# Mutating an antibody Fv against a DUF732 protein from Mycolicibacterium anyangense

A tyrosine projecting from a short helical stretch was the most distinctive residue of this site on the DUF732 domain-containing protein of Mycolicibacterium anyangense. Around it lay a tryptophan and a helix bearing both charged and aliphatic side chains. All structures were computed, and each effect reported here reflects a model's assessment of the interface rather than a measurement.

Target sequence, possibly one domain of the protein: MAVGLMLGFRAAPAEAVEAWECDIMMPAADRIETALNMVSPNGTPFYVAGQLRNALSPLYGLTAPTSVDLRIRSVLVAADIDNSDPYRPASPEQLATDLATARQDLAAVRADCAP

Starting Fv: VH: QVQLVQSGAEVKKPGSSVKVSCKASGYTYKYYEIHWVRQAPGQGLEWIGYIVINLGFAEYNQKFKDKATITADESTNTAYMELSSLRSEDTAVYYCARWPGLNDYWGQGTLVTVSS VL: DIQMTQSPSTLSASVGDRVTITCSASSSVGFIHWYQQKPGKAPKLLIYTTSRLQSGVPARFSGSGSGTEFTLTISSLQPDDFATYYCHQFVGPTSTFGQGTKVEVK

Structure prediction before any mutation:
């Protein structure tokens, strides 16, 4: 109640995430989590980036804010693993930050789609 | 009401470059994702890539990775696409579009004509 | 890359006809989108996630399919429906469109 009142009355979409979006988001979140668990501070095999990109691919084109958040951070984690973005060089610190954020975004997706 | 307004038509010679702009206005969520699509005369739609304006992060269709450079200016909420080493095959209408999936927001298109 | 092939490339029809356009993917996709485009205009999203109508799209439009085979149907063609239709998949990072189906006056 207090959070809702302080936030206004959110201008955002008054609507809950629709069931059809959750039917796509939840299996993708499960596969993304599996791939994120393969990330290691002692060196992550490059094939993990490919697995993460495959796992997140169903989220393209979805509009739910939590699905967009999860997709974008998962793509950044994949780029950190294989150093594929020439404008954002990978570093252990960047990977750690992006990984932590991706895990928060996973939790947010699961909360939005909880029964 | 989201609006995407693109820069005007360009006529270019082969070998030159062009930079097309796409200014977005209206409601913006945390990430403002802008896609670029082209359509050559009499041809279908071809996806080029996208950028997240506030991160500067872009991904490309591999076909266009050496042709297009997508950038953004967060302060003006504007995406740019630069095409290099232009050839006659690059003659097309270039669209920007705001796509988180269900987006019906497209720019008006920018005609780039490459001729000697 | 996943190729999207539409059939037919051109379709001649009359007002009132039932129109069916198919889209085949070179490998399985979870869902597709359909766009309508008129000459000189940007594409317009018509159907998203295979079967869901975008806001403001008339109920005569419907979509169906799964895996590699998808269909757009116009139950009773209206004058406003003469246009080119594109299917679209976005199994990232590469998005691809079908080559288009032009629906024109018979």
């Amino acid at each position: 109640m207090a959070v809702g009142l302080m936030l206004g009355f959110r201008a955002a979409p008054a609507e809950a995430v629709e069931a059809w979006e959750c039917d796509i988001m939840m299996p993708a979140a499960d596969r993304i989590e599996t791939a994120l668990n393969m990330v290691s501070p002692n060196g992550t095999p490059f094939y993990v980036a490919g697995q993460l990109r495959n796992a997140l691919s169903p989220l393209y084109g979805l509009t739910a804010p939590t699905s967009v958040d999860l997709r974008i951070r998962s793509v950044l984690v994949a780029a950190d693993i294989d150093n594929s973005d020439p404008y954002r060089p990978a570093s252990p610190e960047q990977l750690a930050t992006d990984l932590a954020t991706a895990r928060q975004d996973l939790a947010a997706v699961r909360a939005d789609c909880a029964p | 009401q989201v609006q995407l307004v693109q820069s005007g038509a360009e006529v270019k010679k082969p070998g030159s470059s062009v930079k097309v702009s796409c200014k977005a206005s209206g409601y913006t969520y945390k990430y403002y994702e802008i896609h670029w699509v082209r359509q050559a005369p009499g041809q279908g739609l071809e996806w080029i890539g996208y950028i997240v304006i506030n991160l500067g992060f872009a991904e490309y269709n591999q076909k266009f990775k050496d042709k297009a450079t997508i950038t953004a200016d967060e302060s003006t909420n504007t995406a740019y696409m630069e095409l290099s080493s232009l050839r006659s095959e690059d003659t097309a209408v270039y669209y920007c579009a705001r796509w988180p999936g269900l987006n019906d927001y497209w720019g008006q298109g920018t005609l780039v004509t490459v001729s000697s | 890359d996943i190729q999207m092939t539409q059939s037919p490339s051109t379709l001649s029809a009359s007002v009132g006809d039932r129109v069916t356009i198919t889209c085949s993917a070179s490998s399985s996709v979870g869902f597709i989108h359909w766009y309508q485009q008129k000459p000189g205009k940007a594409p317009k999203l018509l159907i998203y996630t295979t079967s869901r109508l975008q806001s403001g799209v008339p109920a005569r439009f419907s979509g169906s399919g799964s895996g590699t085979e998808f269909t757009l149907t116009i139950s009773s063609l209206q004058p406003d429906d003469f246009a080119t239709y594109y299917c679209h998949q976005f199994v990232g990072p590469t998005s691809t469109f079908g080559q288009g189906t032009k629906v024109e006056v018979k």

Residues were numbered sequentially along each chain, without an antibody numbering scheme. In the starting model, the target's Tyr60 packed against light-chain Phe90 and hydrogen-bonded to heavy-chain Glu59, while its Trp20 met light-chain Tyr48, Thr49 and Arg52. Heavy-chain CDR-H1 and CDR-H2 covered the target helix running from Pro65 through Leu76. Each candidate was built on and compared with the best design so far, called the reference.

## Light-chain G30A + P93S

Light-chain G30A + P93S was predicted to improve binding, and this candidate became the reference. In CDR-L1, Gly30 had made no stable contact, whereas alanine grazed the target's Pro58. In CDR-L3, Pro93 had brushed target Tyr60, and serine instead lay lightly against target Arg53.

Heavy-chain Glu59 also exchanged its hydrogen bond to target Tyr60 for a salt bridge with Arg53. Removing the proline may have relaxed CDR-L3 and allowed this pairing, although neither mutation was tested alone.

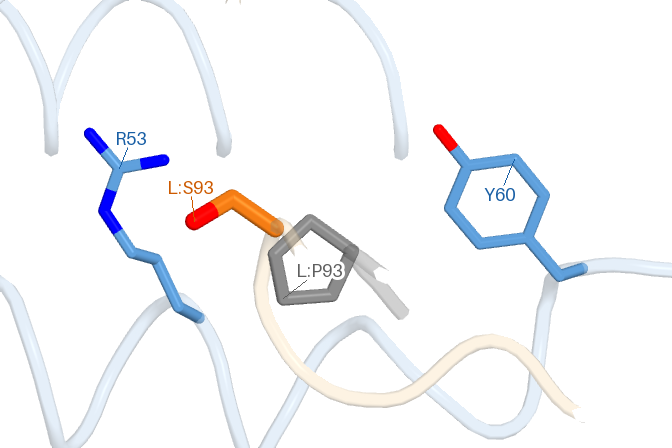
Light-chain P93S near target Arg53 and Tyr60, with the old side chain in gray, the new one in orange and target residues in blue. Throughout, dashed lines are the polar contacts of just the one model drawn; the description keeps to bonds found in a majority of the models.

## Heavy-chain Y31R + light-chain F90S

The modelled interface deteriorated sharply with heavy-chain Y31R + light-chain F90S, and the candidate was dropped. Tyr31 in CDR-H1 had packed against the target's Asp69 and Ile72 and hydrogen-bonded to Arg73. Arginine replaced these interactions with a salt bridge to Asp69. In CDR-L3, serine only skimmed target Tyr60 and Gly61, where Phe90 had packed on the tyrosine.

The pose shifted, and heavy-chain Tyr29 lost its hold on target Pro65, Val68 and Asp69. The new charge pair and polar contacts gained elsewhere apparently could not offset the lost packing.

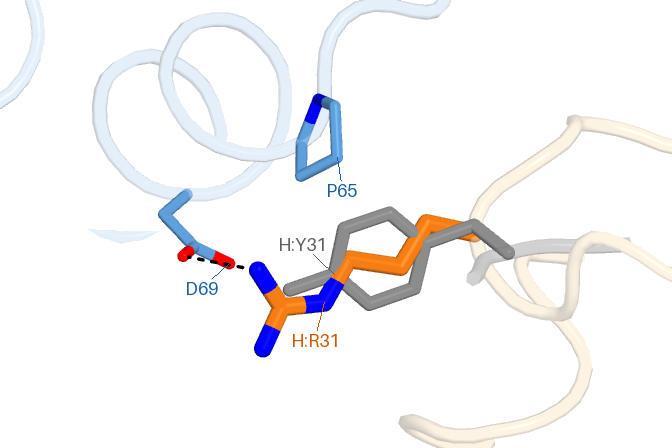
Heavy-chain Y31R near target Pro65 and Asp69, with the old binder laid onto the new pose.

## Heavy-chain Y29N + light-chain R52F

Heavy-chain Y29N + light-chain R52F was predicted to bind far more weakly and was discarded. Tyr29 in CDR-H1 had packed on the target's Pro65 and Val68, with hydrogen bonds to the Pro65 backbone and to Asp69. The shorter asparagine made no lasting contact. In CDR-L2, phenylalanine packed on target Trp20, as Arg52 had.

The Fv moved, and the salt bridge between heavy-chain Glu59 and target Arg53 disappeared. Losing the tyrosine was a plausible cause, but a contribution from R52F could not be excluded.

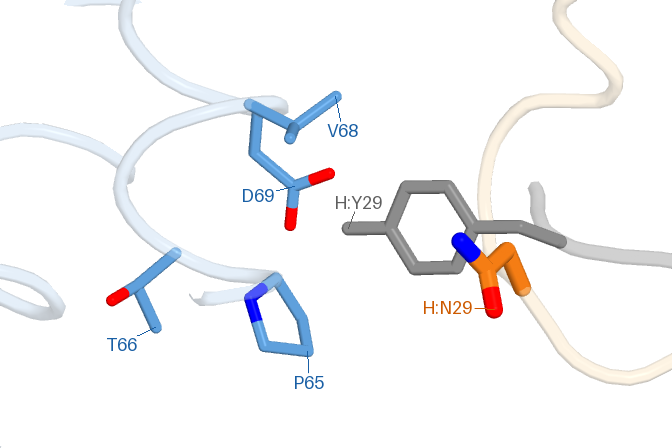
Heavy-chain Y29N beside target Pro65, Thr66, Val68 and Asp69.

## Light-chain S51N + V91N

Light-chain S51N + V91N outperformed the reference in silico and replaced it. Position 51 in CDR-L2 had no steady target contact with either side chain. In CDR-L3, Val91 had lightly touched the target's Asn54 and Ser57, and asparagine made similarly faint contact with Arg53, Ser57 and Tyr60. An amide may have suited these polar surroundings, but the contacts did not clearly explain the gain.

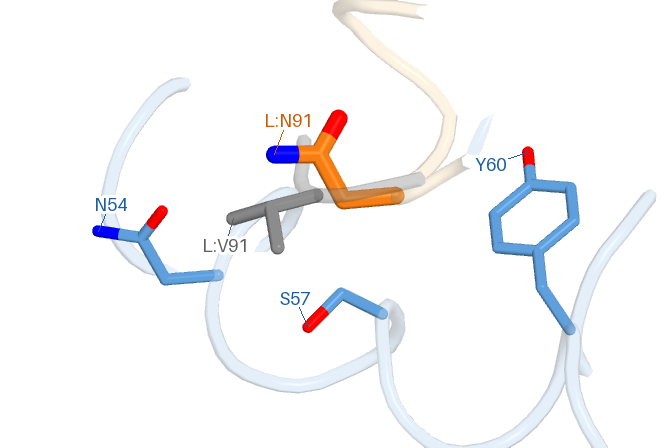
Light-chain V91N beside target Asn54, Ser57 and Tyr60.

## Heavy-chain N103D + light-chain F90V

With heavy-chain N103D + light-chain F90V, the modelled interface improved, and both mutations were carried forward. Position 103 in CDR-H3 lacked stable target contact before and after. Valine preserved the packing of Phe90 against the target's Tyr60, so an aromatic ring was not required there.

Nearby, light-chain Asn91 gained a hydrogen bond to target Ser57, and the light-chain Gly92 backbone gained one to Arg53. Heavy-chain Tyr29 also bonded to the backbone of target Thr63. A compact hydrophobic residue may have let CDR-L3 settle closer while keeping the packing that serine had lost, though its effect was not separated from that of N103D.

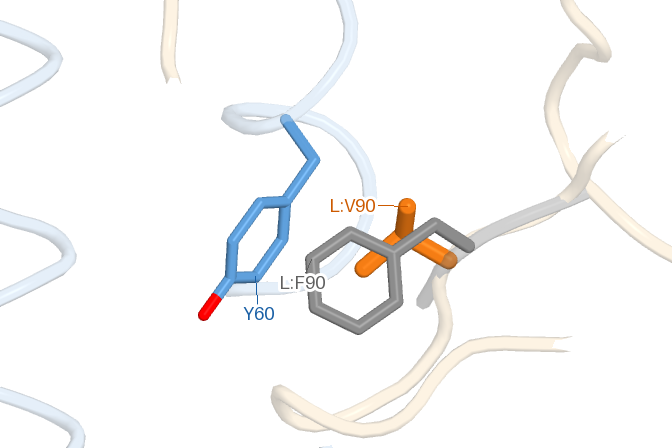
Light-chain F90V against target Tyr60.

## Heavy-chain Y31D + V52W

Heavy-chain Y31D + V52W was predicted to be severely damaging and was not retained. The model could not place this Fv reliably, so no new contacts could be assigned. Aspartate removed the ring that had lain on the target's Asp69 and Ile72 and may have been repelled by Asp69. In CDR-H2, Val52 had only grazed target Ile72, and tryptophan may have been too bulky. Either mutation could have been responsible.

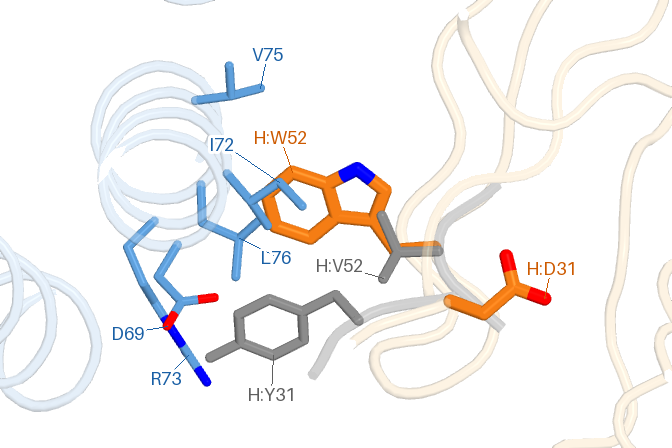
Heavy-chain Y31D + V52W laid onto the earlier pose, near target Asp69, Ile72, Arg73, Val75 and Leu76.

## Light-chain F31N + T94S

Light-chain F31N + T94S was predicted to be tolerated without benefit, so the reference stood. Phe31 in CDR-L1 had packed against the target's Pro58, Tyr60 and Gly61, whereas asparagine merely brushed Pro58. Position 94 in CDR-L3 made no steady contact in either form.

Light-chain Asn91 lost its bond to target Ser57, and heavy-chain Tyr29 switched from target Thr63 to hydrogen bonds with the Pro65 backbone and Asp69. Despite its broad contact, the phenylalanine appeared replaceable.

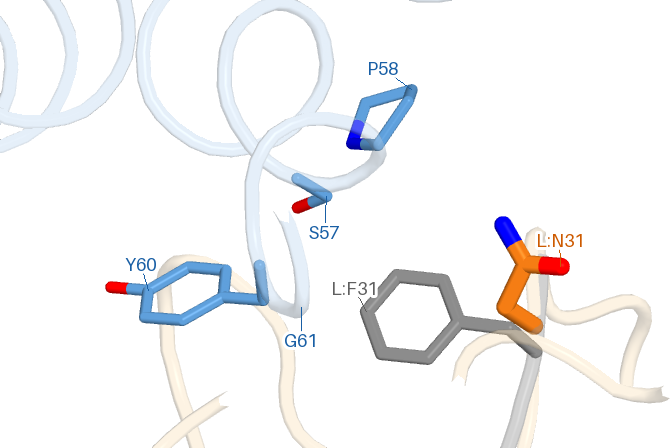
Light-chain F31N near target Ser57, Pro58, Tyr60 and Gly61.

## Heavy-chain Y32K + light-chain T94S

Predicted binding was essentially unchanged by heavy-chain Y32K + light-chain T94S, and neither mutation was kept. Neither position engaged the target stably before or after, which probably explained why even an added charge in CDR-H1 mattered little. Heavy-chain Tyr29 again traded its bond to target Thr63 for bonds to Pro65 and Asp69.

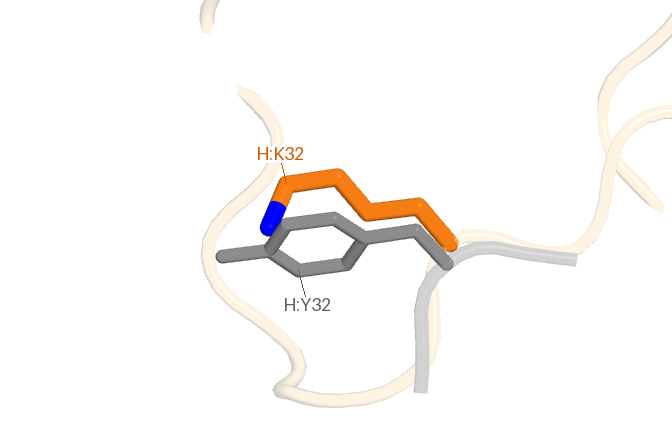
Heavy-chain Y32K, with no target residue close enough to be drawn.

## Heavy-chain Y32K + L102R

Heavy-chain Y32K + L102R performed on a par with the reference in silico and was set aside. Lys32 again found no partner. In CDR-H3, Leu102 had made no stable contact, while the longer arginine packed on and hydrogen-bonded to the target's Thr63.

Heavy-chain Tyr29 meanwhile lost its Thr63 bond and its packing on target Pro65, bonding instead to Asp69. The arginine may therefore have redistributed contacts without any net gain.

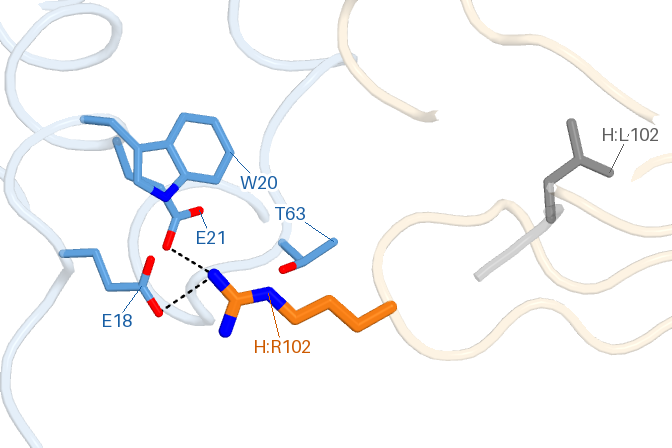
Heavy-chain L102R near target Glu18, Trp20, Glu21 and Thr63, with the old binder laid onto the new pose.

## Light-chain R52F + G92N

Light-chain R52F + G92N was predicted to impair binding greatly, leaving the reference in place. Phenylalanine again maintained packing on the target's Trp20. The Gly92 backbone had hydrogen-bonded to target Arg53 and Ser57, but asparagine kept only a glancing contact with Ser57. Hydrogen bonds from light-chain Ser93 to target Arg53 and from heavy-chain Glu59 to target Ser84 also vanished.

Glycine may have permitted a close approach that a side chain obstructed. However, both candidates containing R52F fared very poorly, so that mutation remained suspect too.

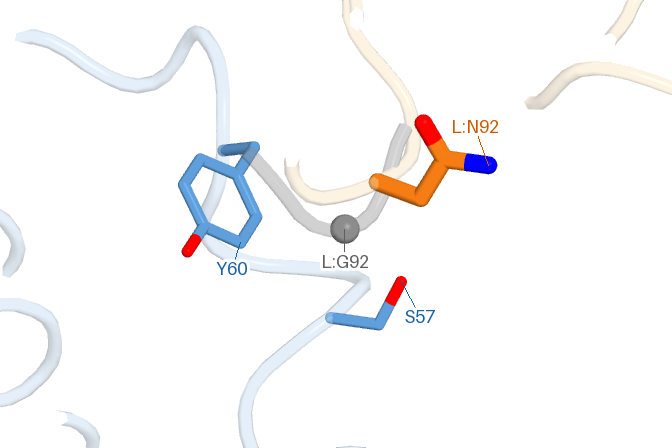
Light-chain G92N near target Ser57 and Tyr60, with the old binder laid onto the new pose.

## Heavy-chain F57L + light-chain N91R

Heavy-chain F57L + light-chain N91R underperformed in silico and was not adopted. Phe57 in CDR-H2 had spanned the target's Val75, Leu76, Ala79 and Asp85, while leucine reached only Val75 and Leu76. Arginine lacked the hydrogen bond of Asn91 to target Ser57, only skimming that residue and Asn54, and light-chain Gly92 lost its bond to target Arg53.

The Asn91 bond had already been lost elsewhere without penalty. Reduced hydrophobic coverage, or a long cation placed near Arg53, thus seemed a likelier explanation.

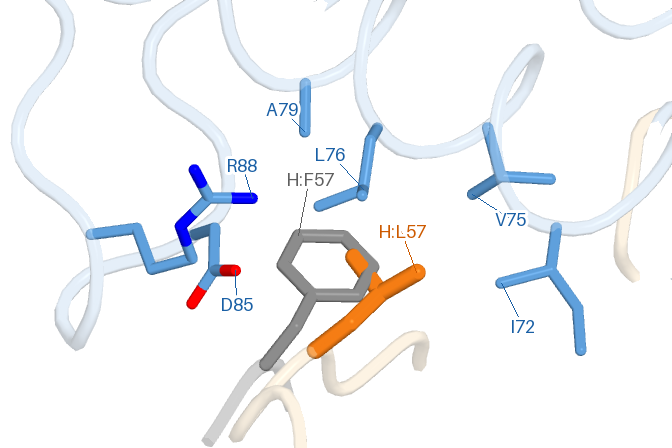
Heavy-chain F57L among target Ile72, Val75, Leu76, Ala79, Asp85 and Arg88.

## Light-chain F31N + Q54E

The modelled interface held level with light-chain F31N + Q54E, and the reference was kept. Asparagine once more reduced the packing of Phe31 on target Pro58, Tyr60 and Gly61 to a slight touch on Pro58. Position 54 in CDR-L2 had no steady contact as glutamine or glutamate. Light-chain Asn91 and Ser93 lost their bonds to target Ser57 and Arg53, suggesting that these, like the Phe31 ring, were dispensable.

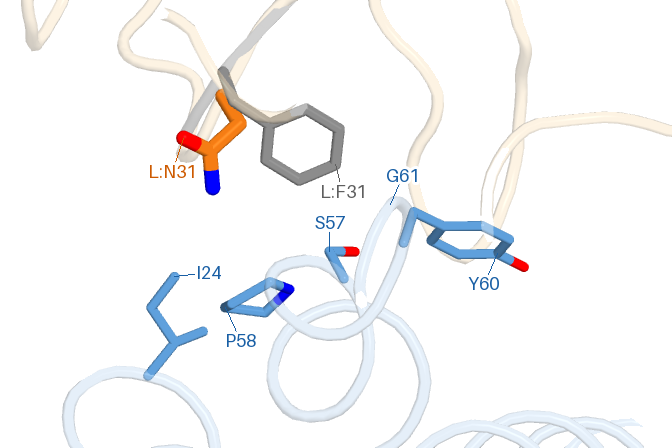
Light-chain F31N near target Ile24, Ser57, Pro58, Tyr60 and Gly61.

## Heavy-chain W99P + L102R

Heavy-chain W99P + L102R was predicted to be neutral and was not carried forward. Trp99 in CDR-H3 had packed on the target's Tyr60, a contact that proline lacked. Unlike Leu102, arginine engaged target Thr63, and this time it also formed a salt bridge with Glu21. These gains may have balanced the lost ring and the reduced CDR-L3 contacts, or Trp99 may simply have contributed little.

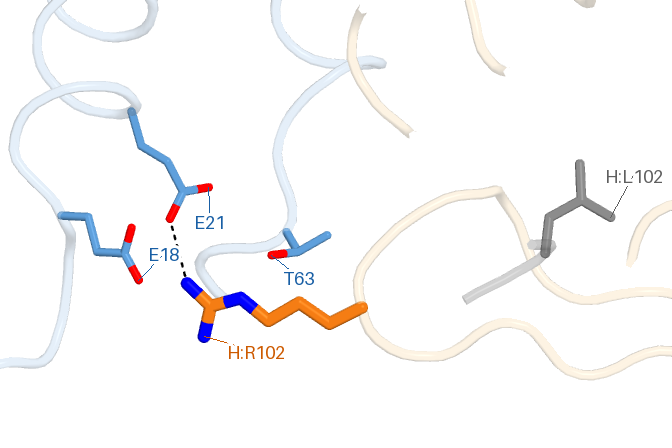
Heavy-chain L102R near target Glu18, Glu21 and Thr63, with the old binder laid onto the new pose.

## Heavy-chain Y31G + light-chain N91S

Much weaker binding was predicted for heavy-chain Y31G + light-chain N91S, which was dropped. No reliable pose emerged. Glycine removed the side chain that had met the target's Asp69, Ile72 and Arg73, and serine shortened the one that had bonded to Ser57. Given the earlier arginine and aspartate results, loss of the ring at heavy-chain position 31 was the likelier cause, although it was never isolated.

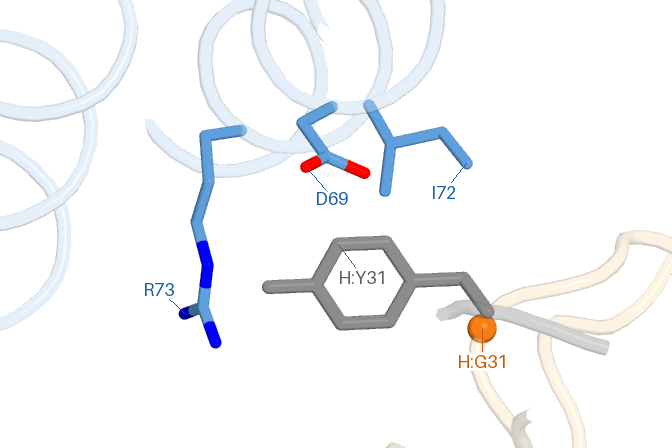
Heavy-chain Y31G laid onto the earlier pose, near target Asp69, Ile72 and Arg73.

## Heavy-chain Y31F + E59Q

Heavy-chain Y31F + E59Q was predicted to be tolerated, but it did not displace the reference. Phenylalanine lost the tyrosine's hydrogen bond to target Arg73 and rested only lightly on Val68, Asp69, Ile72 and Arg73. In CDR-H2, glutamine replaced the salt bridge to target Arg53 with a hydrogen bond, kept the bond to Ser84 and packed on Val75. The ring at position 31 thus seemed more important than its hydroxyl, and position 59 apparently did not need a charge.

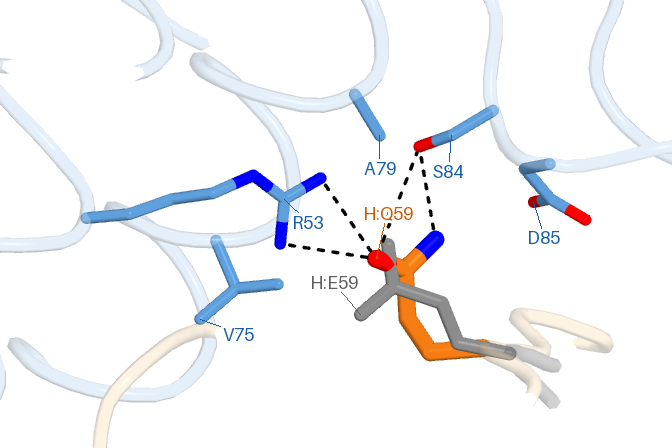
Heavy-chain E59Q among target Arg53, Val75, Ala79, Ser84 and Asp85.

## The final design and what the target favored

The best design combined light-chain G30A + S51N + F90V + V91N + P93S with heavy-chain N103D. It far outperformed the starting Fv in silico, and its interface was modelled with confidence.

Final Fv: VH: QVQLVQSGAEVKKPGSSVKVSCKASGYTYKYYEIHWVRQAPGQGLEWIGYIVINLGFAEYNQKFKDKATITADESTNTAYMELSSLRSEDTAVYYCARWPGLDDYWGQGTLVTVSS VL: DIQMTQSPSTLSASVGDRVTITCSASSSVAFIHWYQQKPGKAPKLLIYTTNRLQSGVPARFSGSGSGTEFTLTISSLQPDDFATYYCHQVNGSTSTFGQGTKVEVK

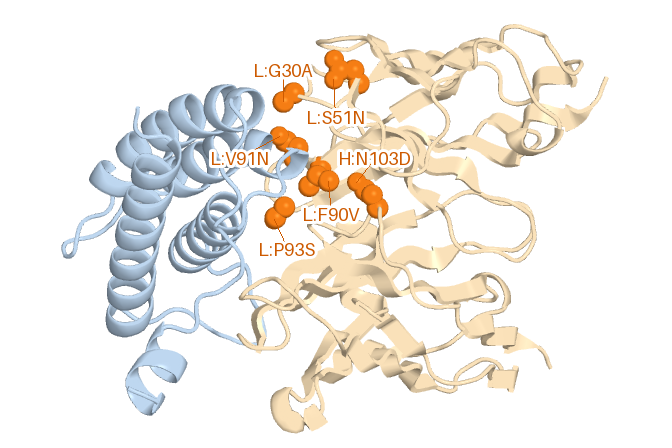
The final complex, with the target in pale blue, the binder in pale orange and side chains that differ from the start as orange spheres.

Because mutations were made in pairs, the preferences at single positions remained inferences. Along the target helix, the predictions favored aromatic heavy-chain residues: Tyr29 over Pro65 and Val68, tyrosine or phenylalanine at position 31 beside Asp69 and Ile72, and Phe57 across Val75, Leu76 and Ala79. Glutamate or glutamine at heavy-chain position 59 suited target Arg53 and Ser84. Heavy-chain Glu33 paired with target Arg71, and heavy-chain framework residues Tyr60 and Thr69 met target Tyr87, but these were never varied.

In the light chain, the predictions favored a compact hydrophobic residue at position 90 against the target's Tyr60, followed by Asn91, Gly92 and Ser93 facing target Arg53 and Ser57. They also supported keeping Arg52 beside target Trp20. Light-chain Phe31 and heavy-chain Trp99 appeared replaceable, and extra contacts from heavy-chain position 102 brought no net benefit.

The changes to avoid were those found in the candidates with the weakest predicted binding: loss of the ring at heavy-chain position 29 or 31, tryptophan at heavy-chain position 52, and light-chain R52F, F90S, N91S or G92N. Heavy-chain F57L with light-chain N91R was also disfavored, though less strongly.